The starting design was a 63-residue minibinder set against a thioredoxin family protein from Bacteroidota, or possibly one domain of it.

Target sequence: MIFNEASRHFSYPGFLDYAAQEVALNESRPERIADPKYAHYTKLNFQRMKRWDKTFVPDEQIIEQLKTAGPQEWWVITEAWCGDSAQNLPVIAALAREAGIPLHIVLRDENPGIMDQFLTNGSKSIPILVSFDQQGQQLFRWGPRPAAAQLLMEDWKANPAGRDFEAFELEMHRWYTENKGKDTQAAILDLV

Starting binder: QKEIINLEELFDPEEIDIAVKFLQDELEKKTGKRPTYEEAKEAIKTNYAEYAEVLPIHPPGYQ

A model of the two together, with the target as the first chain:
């Protein structure tokens, strides 16, 4: 199982602690970050994950169906500065916790050999969720974002219609806010 | 026509606070003068396309 090669891995609470430490380090040692916008993204995403954790209520029927799936463990490859991760990882973590599925999180840039096994159209897009059975066989893969969100991005790329990247980003944020994790939950259940 | 963004409808208060303070810092570095909190917040609302980087879902160049 390729994730055995990870330099380290986190639980979801451990990843939140890691993100909090990165925020503190970026503020106390700003020279450690070549592009200060990534320090800002990490701080913003930490707040977004905390907001999801306070407000997201997993669907009880989806949880009950996940509990009937065979034994499995979940691995996510991501980074604290990743915006799609901030919008999806709290949902994945809530499902895993409520269904009793072990969840492990690894960092993309520390694990290029793992990331290279889970490219999306040749790019290192994150987050990626991968499930394994007890024999280490891959059961499914999900990511980097829900299908409807991916279609919004593809529609904007094919036909911007005067929307710059920033206008598109606002549409994407509104979509996540209004969807409330519904599509991420449903898509994962369909794969299980 | 510029669209005025209702930040409170789209973002929680802590996200808005982080973004406004980041813009205050960036404008101070660029111009030598720090805008007030309310001036920076209004700039985001009325010139969102120029300052949207303070509230991105994706970092620039992620795509």
């Amino acid at each position: 199982m390729i994730f055995n090669e990870a330099s380290r891995h986190f639980s979801y609470p451990g990843f939140l602690d890691y993100a909090a430490q990165e925020v503190a380090l970026n503020e106390s040692r700003p020279e450690r970050i070549a592009d200060p916008k990534y320090a800002h993204y990490t701080k913003l995403n930490f707040q977004r994950m905390k907001r999801w954790d306070k407000t997201f209520v997993p669907d009880e029927q989806i949880i009950e169906q996940l509990k009937t799936a065979g034994p499995q463990e979940w691995w996510v490859i991501t980074e604290a500065w990743c915006g799609d991760s901030a919008q999806n990882l709290p949902v994945i973590a809530a499902l895993a916790r409520e269904a009793g599925i072990p969840l492990h999180i690894v960092l993309r840039d520390e694990n290029p050999g793992i990331m290279d096994q889970f490219l999306t159209n040749g790019s290192k897009s994150i987050p990626i969720l991968v499930s394994f059975d007890q024999q280490g066989q891959q059961l499914f893969r999900w990511g980097p974002r829900p299908a409807a969100a991916q279609l919004l991005m593809e529609d904007w790329k094919a036909n911007p219609a005067g929307r710059d990247f920033e206008a598109f980003e606002l549409e994407m944020h509104r979509w996540y806010t209004e969807n409330k994790g519904k599509d991420t939950q449903a898509a994962i259940l369909d794969l299980v | 026509q510029k669209e005025i963004i209702n930040l409170e409808e789209l973002f929680d208060p802590e996200e808005i606070d982080i973004a406004v303070k980041f813009l205050q810092d960036e404008l101070e570095k660029k111009t030598g003068k720090r805008p007030t909190y309310e001036e920076a917040k209004e700039a985001i609302k009325t010139n969102y396309a120029e300052y949207a980087e303070v509230l991105p879902i994706h970092p620039p160049g992620y795509q």

All structures were modeled, and every effect on binding is a prediction drawn from them, not a measurement.

The binder's first helix lay along target H40 to R48, with I18 and F22 providing nonpolar packing and E15 forming a salt bridge to R48. Binder I5, L10 and F11 met target L170, R174 and H173, respectively. The third helix contributed a salt bridge from E53 to target K37, and the following loop reached target Y41, L44 and E169. A script chose the mutations, and each variant was built from and compared with the incumbent, the best design so far.

## Variant 1: L55F

L55F came out far ahead in the prediction and became the incumbent. The leucine had only grazed target L44. The phenylalanine packed against it and made a backbone hydrogen bond to target H173, while binder L10 lost its own bond to that residue. The larger ring probably filled space that leucine left open.

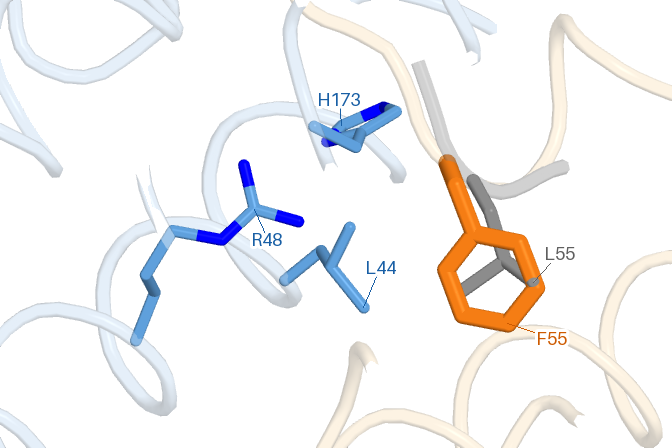
L55F beside target L44, R48 and H173, with the old side chain in gray, the new one in orange and target residues in blue. These views use one predicted model apiece and draw its polar contacts as dashes; the discussion ignores those that don't recur across predictions.

## Variant 2: F22P

F22P ranked worse. The phenylalanine had rested on target H40, whereas the proline made no stable target contact. Besides removing the ring, proline lacks a backbone NH and may have disturbed the first helix.

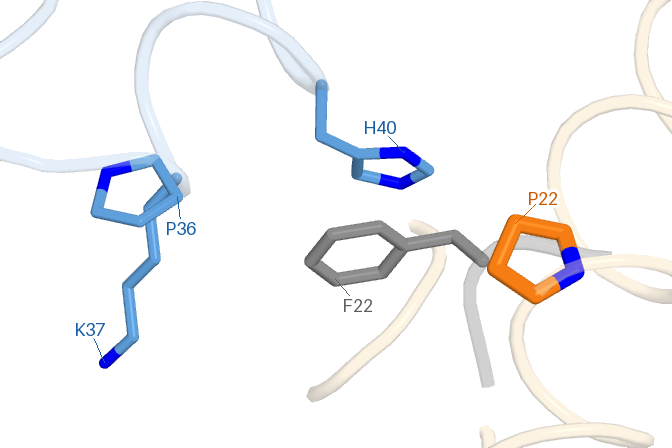
F22P with target P36, K37 and H40.

## Variant 3: E53W+P60D

With E53W+P60D, predicted affinity fell sharply. Tryptophan gave up the salt bridge to target K37 and only brushed H40 and Y41. Aspartate lost the proline's packing on target K37 and Y41, making marginal contacts around D84 and R108 instead. Binder E3 also lost its salt bridge to target R174. Either mutation could have been responsible.

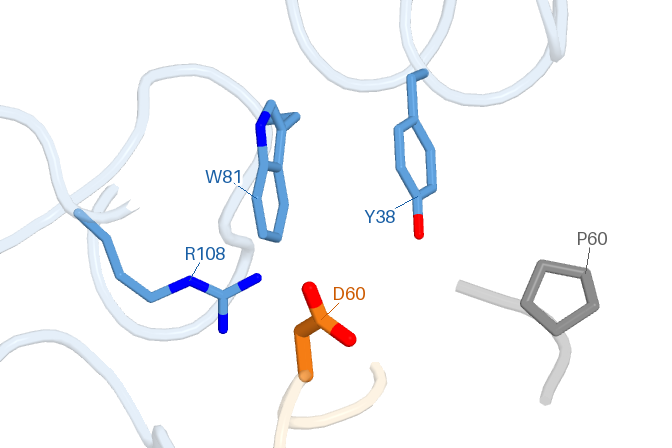
P60D with target Y38, W81 and R108, the old binder laid onto the new pose.

## Variant 4: I57L

I57L ranked about level with the incumbent and was not kept. Both residues hydrogen-bonded backbone to backbone with target G83 and packed on M172 and H173. Leucine added packing on target G83 and Y176 to no evident benefit, suggesting that either aliphatic shape suited this loop position.

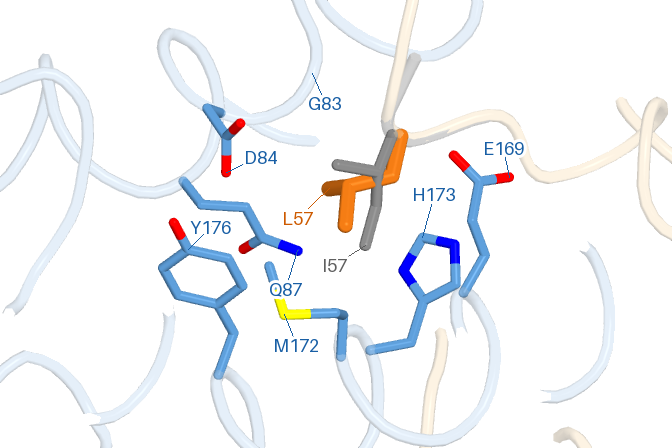
I57L among target G83, D84, Q87, E169, M172, H173 and Y176.

## Variant 5: E14T+I57Y

The model made E14T+I57Y much less likely to bind. Threonine still packed on target Q47, as glutamate had. Tyrosine retained the isoleucine's contacts and extended to target Q87, E169 and Y176, but binder I5 left target L170 and P60 left K37. The bulkier ring may have displaced these loops, although its effect could not be separated from that of E14T.

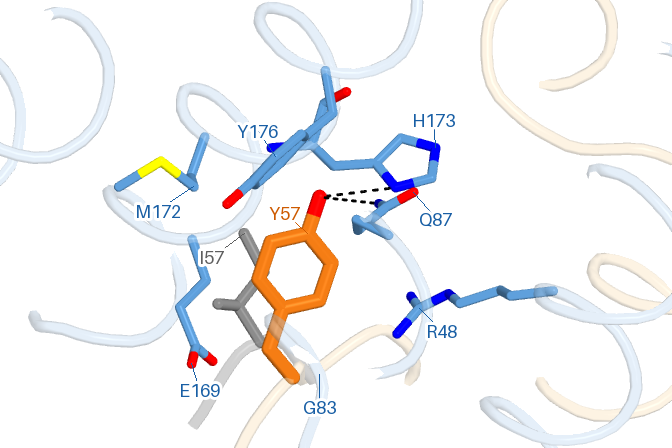
I57Y among target R48, G83, Q87, E169, M172, H173 and Y176.

## Variant 6: E3R

E3R was predicted to weaken binding greatly. The glutamate, near the binder's N-terminus, had formed a salt bridge with target R174, and the arginine found no lasting partner. Reversing the charge probably turned attraction into repulsion.

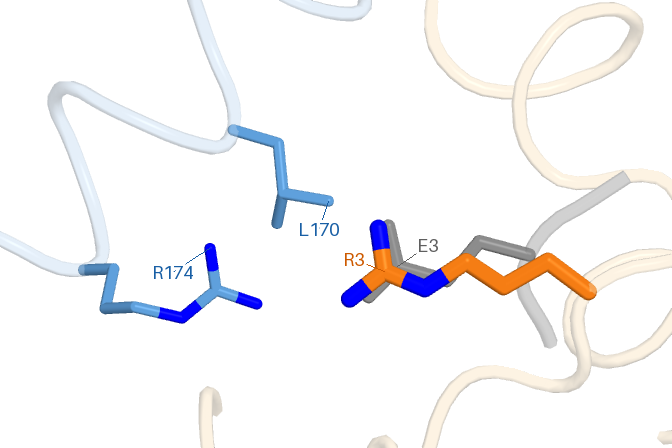
E3R with target L170 and R174.

## Variant 7: L10P+P59Q

L10P+P59Q came out far behind in the prediction. Binder L10 had packed on target R174, and P59 on the aromatic rings of target Y38 and W81. The variant could not be placed reliably on the target, so its contacts were unknown. Moving proline constraints in both loops might have changed their shape, but neither mutation was isolated.

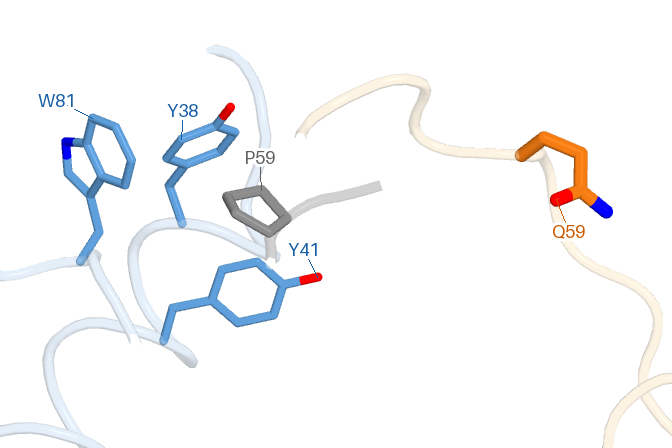
P59Q with target Y38, Y41 and W81, the variant laid onto the earlier design's pose.

## Variant 8: E14D+P60I

Predicted affinity fell with E14D+P60I. Aspartate preserved the packing on target Q47, but isoleucine lay on target M172 instead of K37 and Y41. The binder shifted, breaking the salt bridge from E53 to target K37 and the bond from F55 to target H173. Losing the proline's rigidity was a possible cause, as was shortening residue 14.

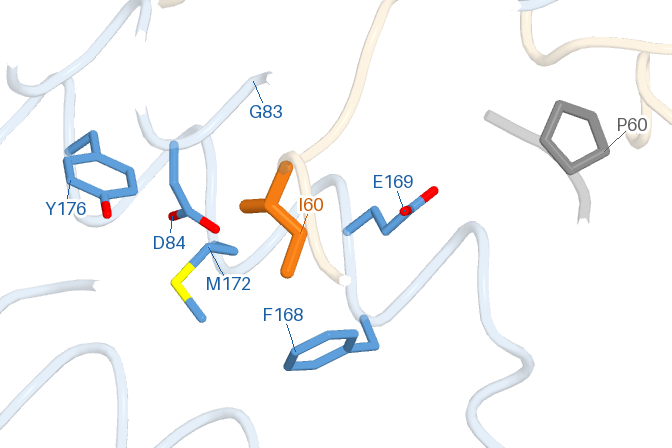
P60I near target G83, D84, F168, E169, M172 and Y176, the old binder laid onto the new pose.

## Variant 9: E14S

E14S ranked far worse. Serine touched target Q47 just as glutamate had, so the local contact did not explain the result. Elsewhere, binder E15 lost its packing on Q47, and the backbone bond to target H173 passed from F55 back to L10. Glutamate may have stabilized the start of the helix better than the shorter serine, threonine or aspartate.

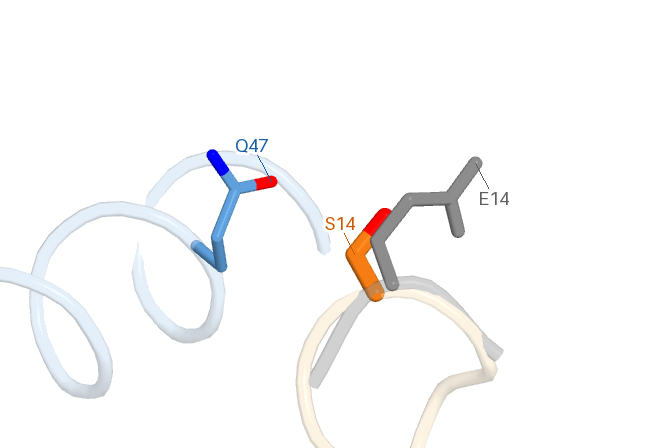
E14S beside target Q47.

## Variant 10: E15Q

By the model, E15Q was far less likely to bind. In the incumbent, this first-helix glutamate packed on target Q47 and R48 and formed salt bridges with R48 and R51. The variant yielded no dependable binding geometry. Because glutamine is similar in size but neutral, the negative charge appeared to be what mattered.

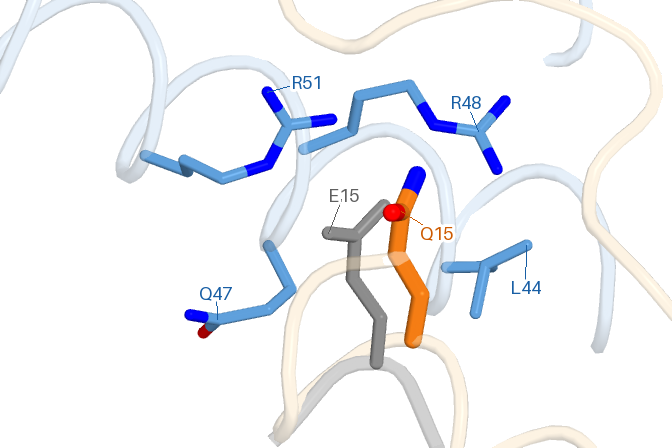
E15Q with target L44, Q47, R48 and R51, the variant laid onto the earlier design's pose.

## Variant 11: F11H

F11H brought a large drop in predicted affinity. Histidine kept the packing on target H173 and added a hydrogen bond to it. However, binder E15 lost its salt bridge to target R51, and F55 its bond to H173. The site seemed to prefer a nonpolar ring to an extra polar interaction.

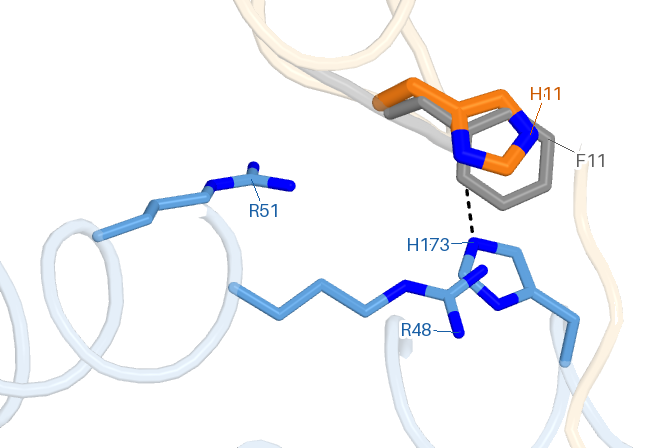
F11H with target R48, R51 and H173.

## Variant 12: L10Q

The prediction put L10Q far behind the incumbent. Where leucine had packed on target R174, glutamine hydrogen-bonded to it, packed on L170 and made a backbone bond to H173. Meanwhile, the salt bridges from binder E3 to target R174 and from E15 to target R51 disappeared. The new hydrogen bonds apparently did not make up for them.

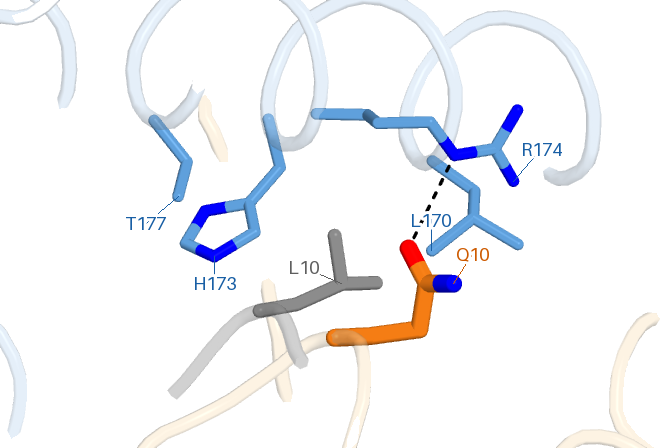
L10Q with target L170, H173, R174 and T177.

## Variant 13: H58N

H58N was predicted to strengthen binding and joined L55F in the incumbent. Histidine had packed on target F165 and hydrogen-bonded to E169. Asparagine instead bonded to the backbone of target G83 and D84 and to the D84 side chain. Its compact amide probably fitted this polar spot well enough to outweigh the accompanying loss of binder P60's packing on target K37 and Y41.

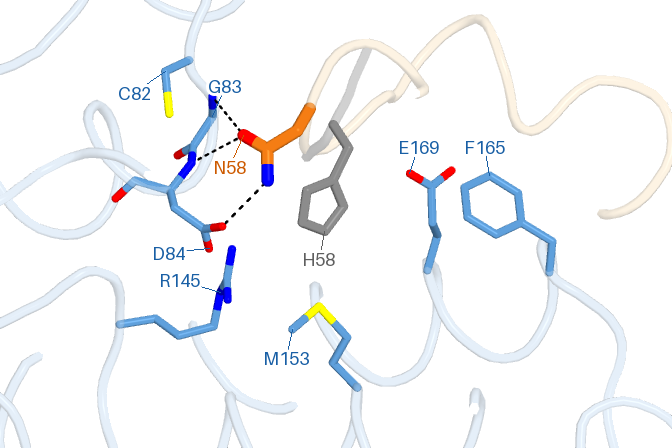
H58N among target C82, G83, D84, R145, M153, F165 and E169.

## Variant 14: Y48R+Y51F

Y48R+Y51F ranked better, and both third-helix mutations were carried forward. The binder's new arginine packed on target L170, as its tyrosine had. Binder Y51 had made no consistent contact, whereas F51 packed on target E169, L170 and H173. Removing the hydroxyl may have let the ring settle there, and the arginine may have complemented nearby acidic target residues. Their contributions were not separated.

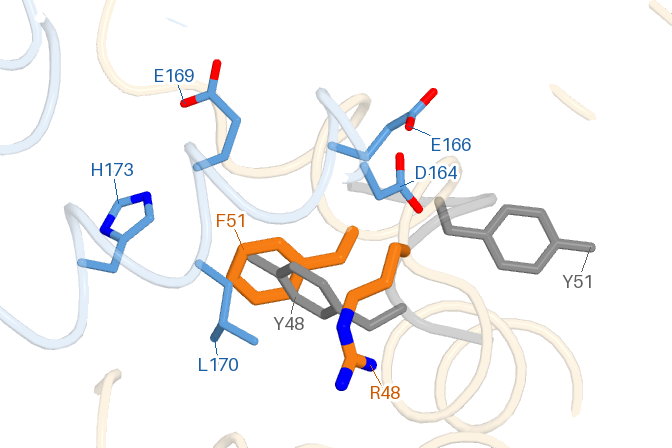
Y48R+Y51F with target D164, E166, E169, L170 and H173.

## Variant 15: Q63L

Q63L lowered predicted affinity. The C-terminal glutamine had packed on target S123 and S125 and hydrogen-bonded to S125. Leucine, whose side chain cannot form that bond, moved to target F165. The binder shifted, and its R48 lost contact with target L170. The polar end of the tail had probably helped hold it in place.

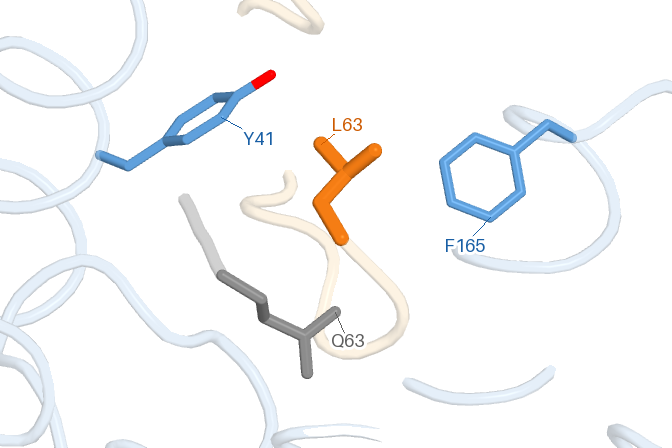
Q63L with target Y41 and F165, the old binder laid onto the new pose.

## Variant 16: N58H

N58H, a return to the original residue, came out behind in the prediction. Histidine hydrogen-bonded to target D84, R145 and E169 and packed on M153, F168 and M172, but lacked the asparagine's bonds to the target backbone. Binder I57 also lost its backbone bond to target G83. Close pairing with this backbone seemed more valuable than broader contact.

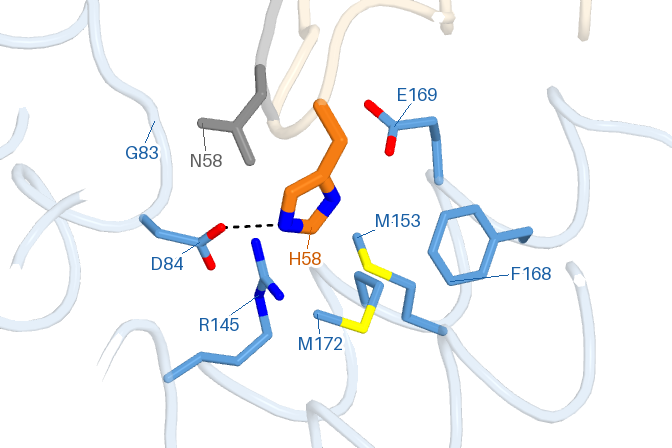
N58H among target G83, D84, R145, M153, F168, E169 and M172.

## Final design

The best design was variant 14, carrying Y48R+Y51F+L55F+H58N. It ranked far better than the start, and its interface was modeled with confidence.

Final binder: QKEIINLEELFDPEEIDIAVKFLQDELEKKTGKRPTYEEAKEAIKTNRAEFAEVFPINPPGYQ

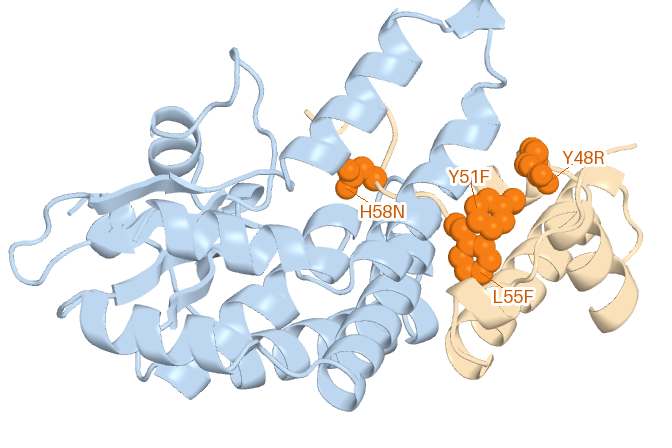
The final complex, with the target in pale blue, the binder in pale orange and side chains that differ from the start as orange spheres.

Against this target, the predictions favored acidic side chains facing its basic residues: binder E15 at target R48 and R51, E3 at R174 and, on less direct evidence, E53 at K37. They also favored nonpolar packing, with binder F55 on target L44 and H173, F11 on H173, L10 on R174 and F22 on H40. Position 57 accepted isoleucine or leucine against target M172. Binder R48 and F51, at target L170, were supported only as a pair.

Polar amides were preferred at binder N58, against target G83 and D84, and at Q63, against S125. Glutamate was best retained at binder position 14, although its contacts did not show why. The predictions argued against neutralizing E15 or reversing the charge of E3, making L10 or F11 polar, and putting proline in place of F22. Replacements of binder P59 and P60 fared poorly but were tried only alongside other mutations. Additional contacts did not reliably improve the prediction, particularly when existing salt bridges or backbone hydrogen bonds were lost.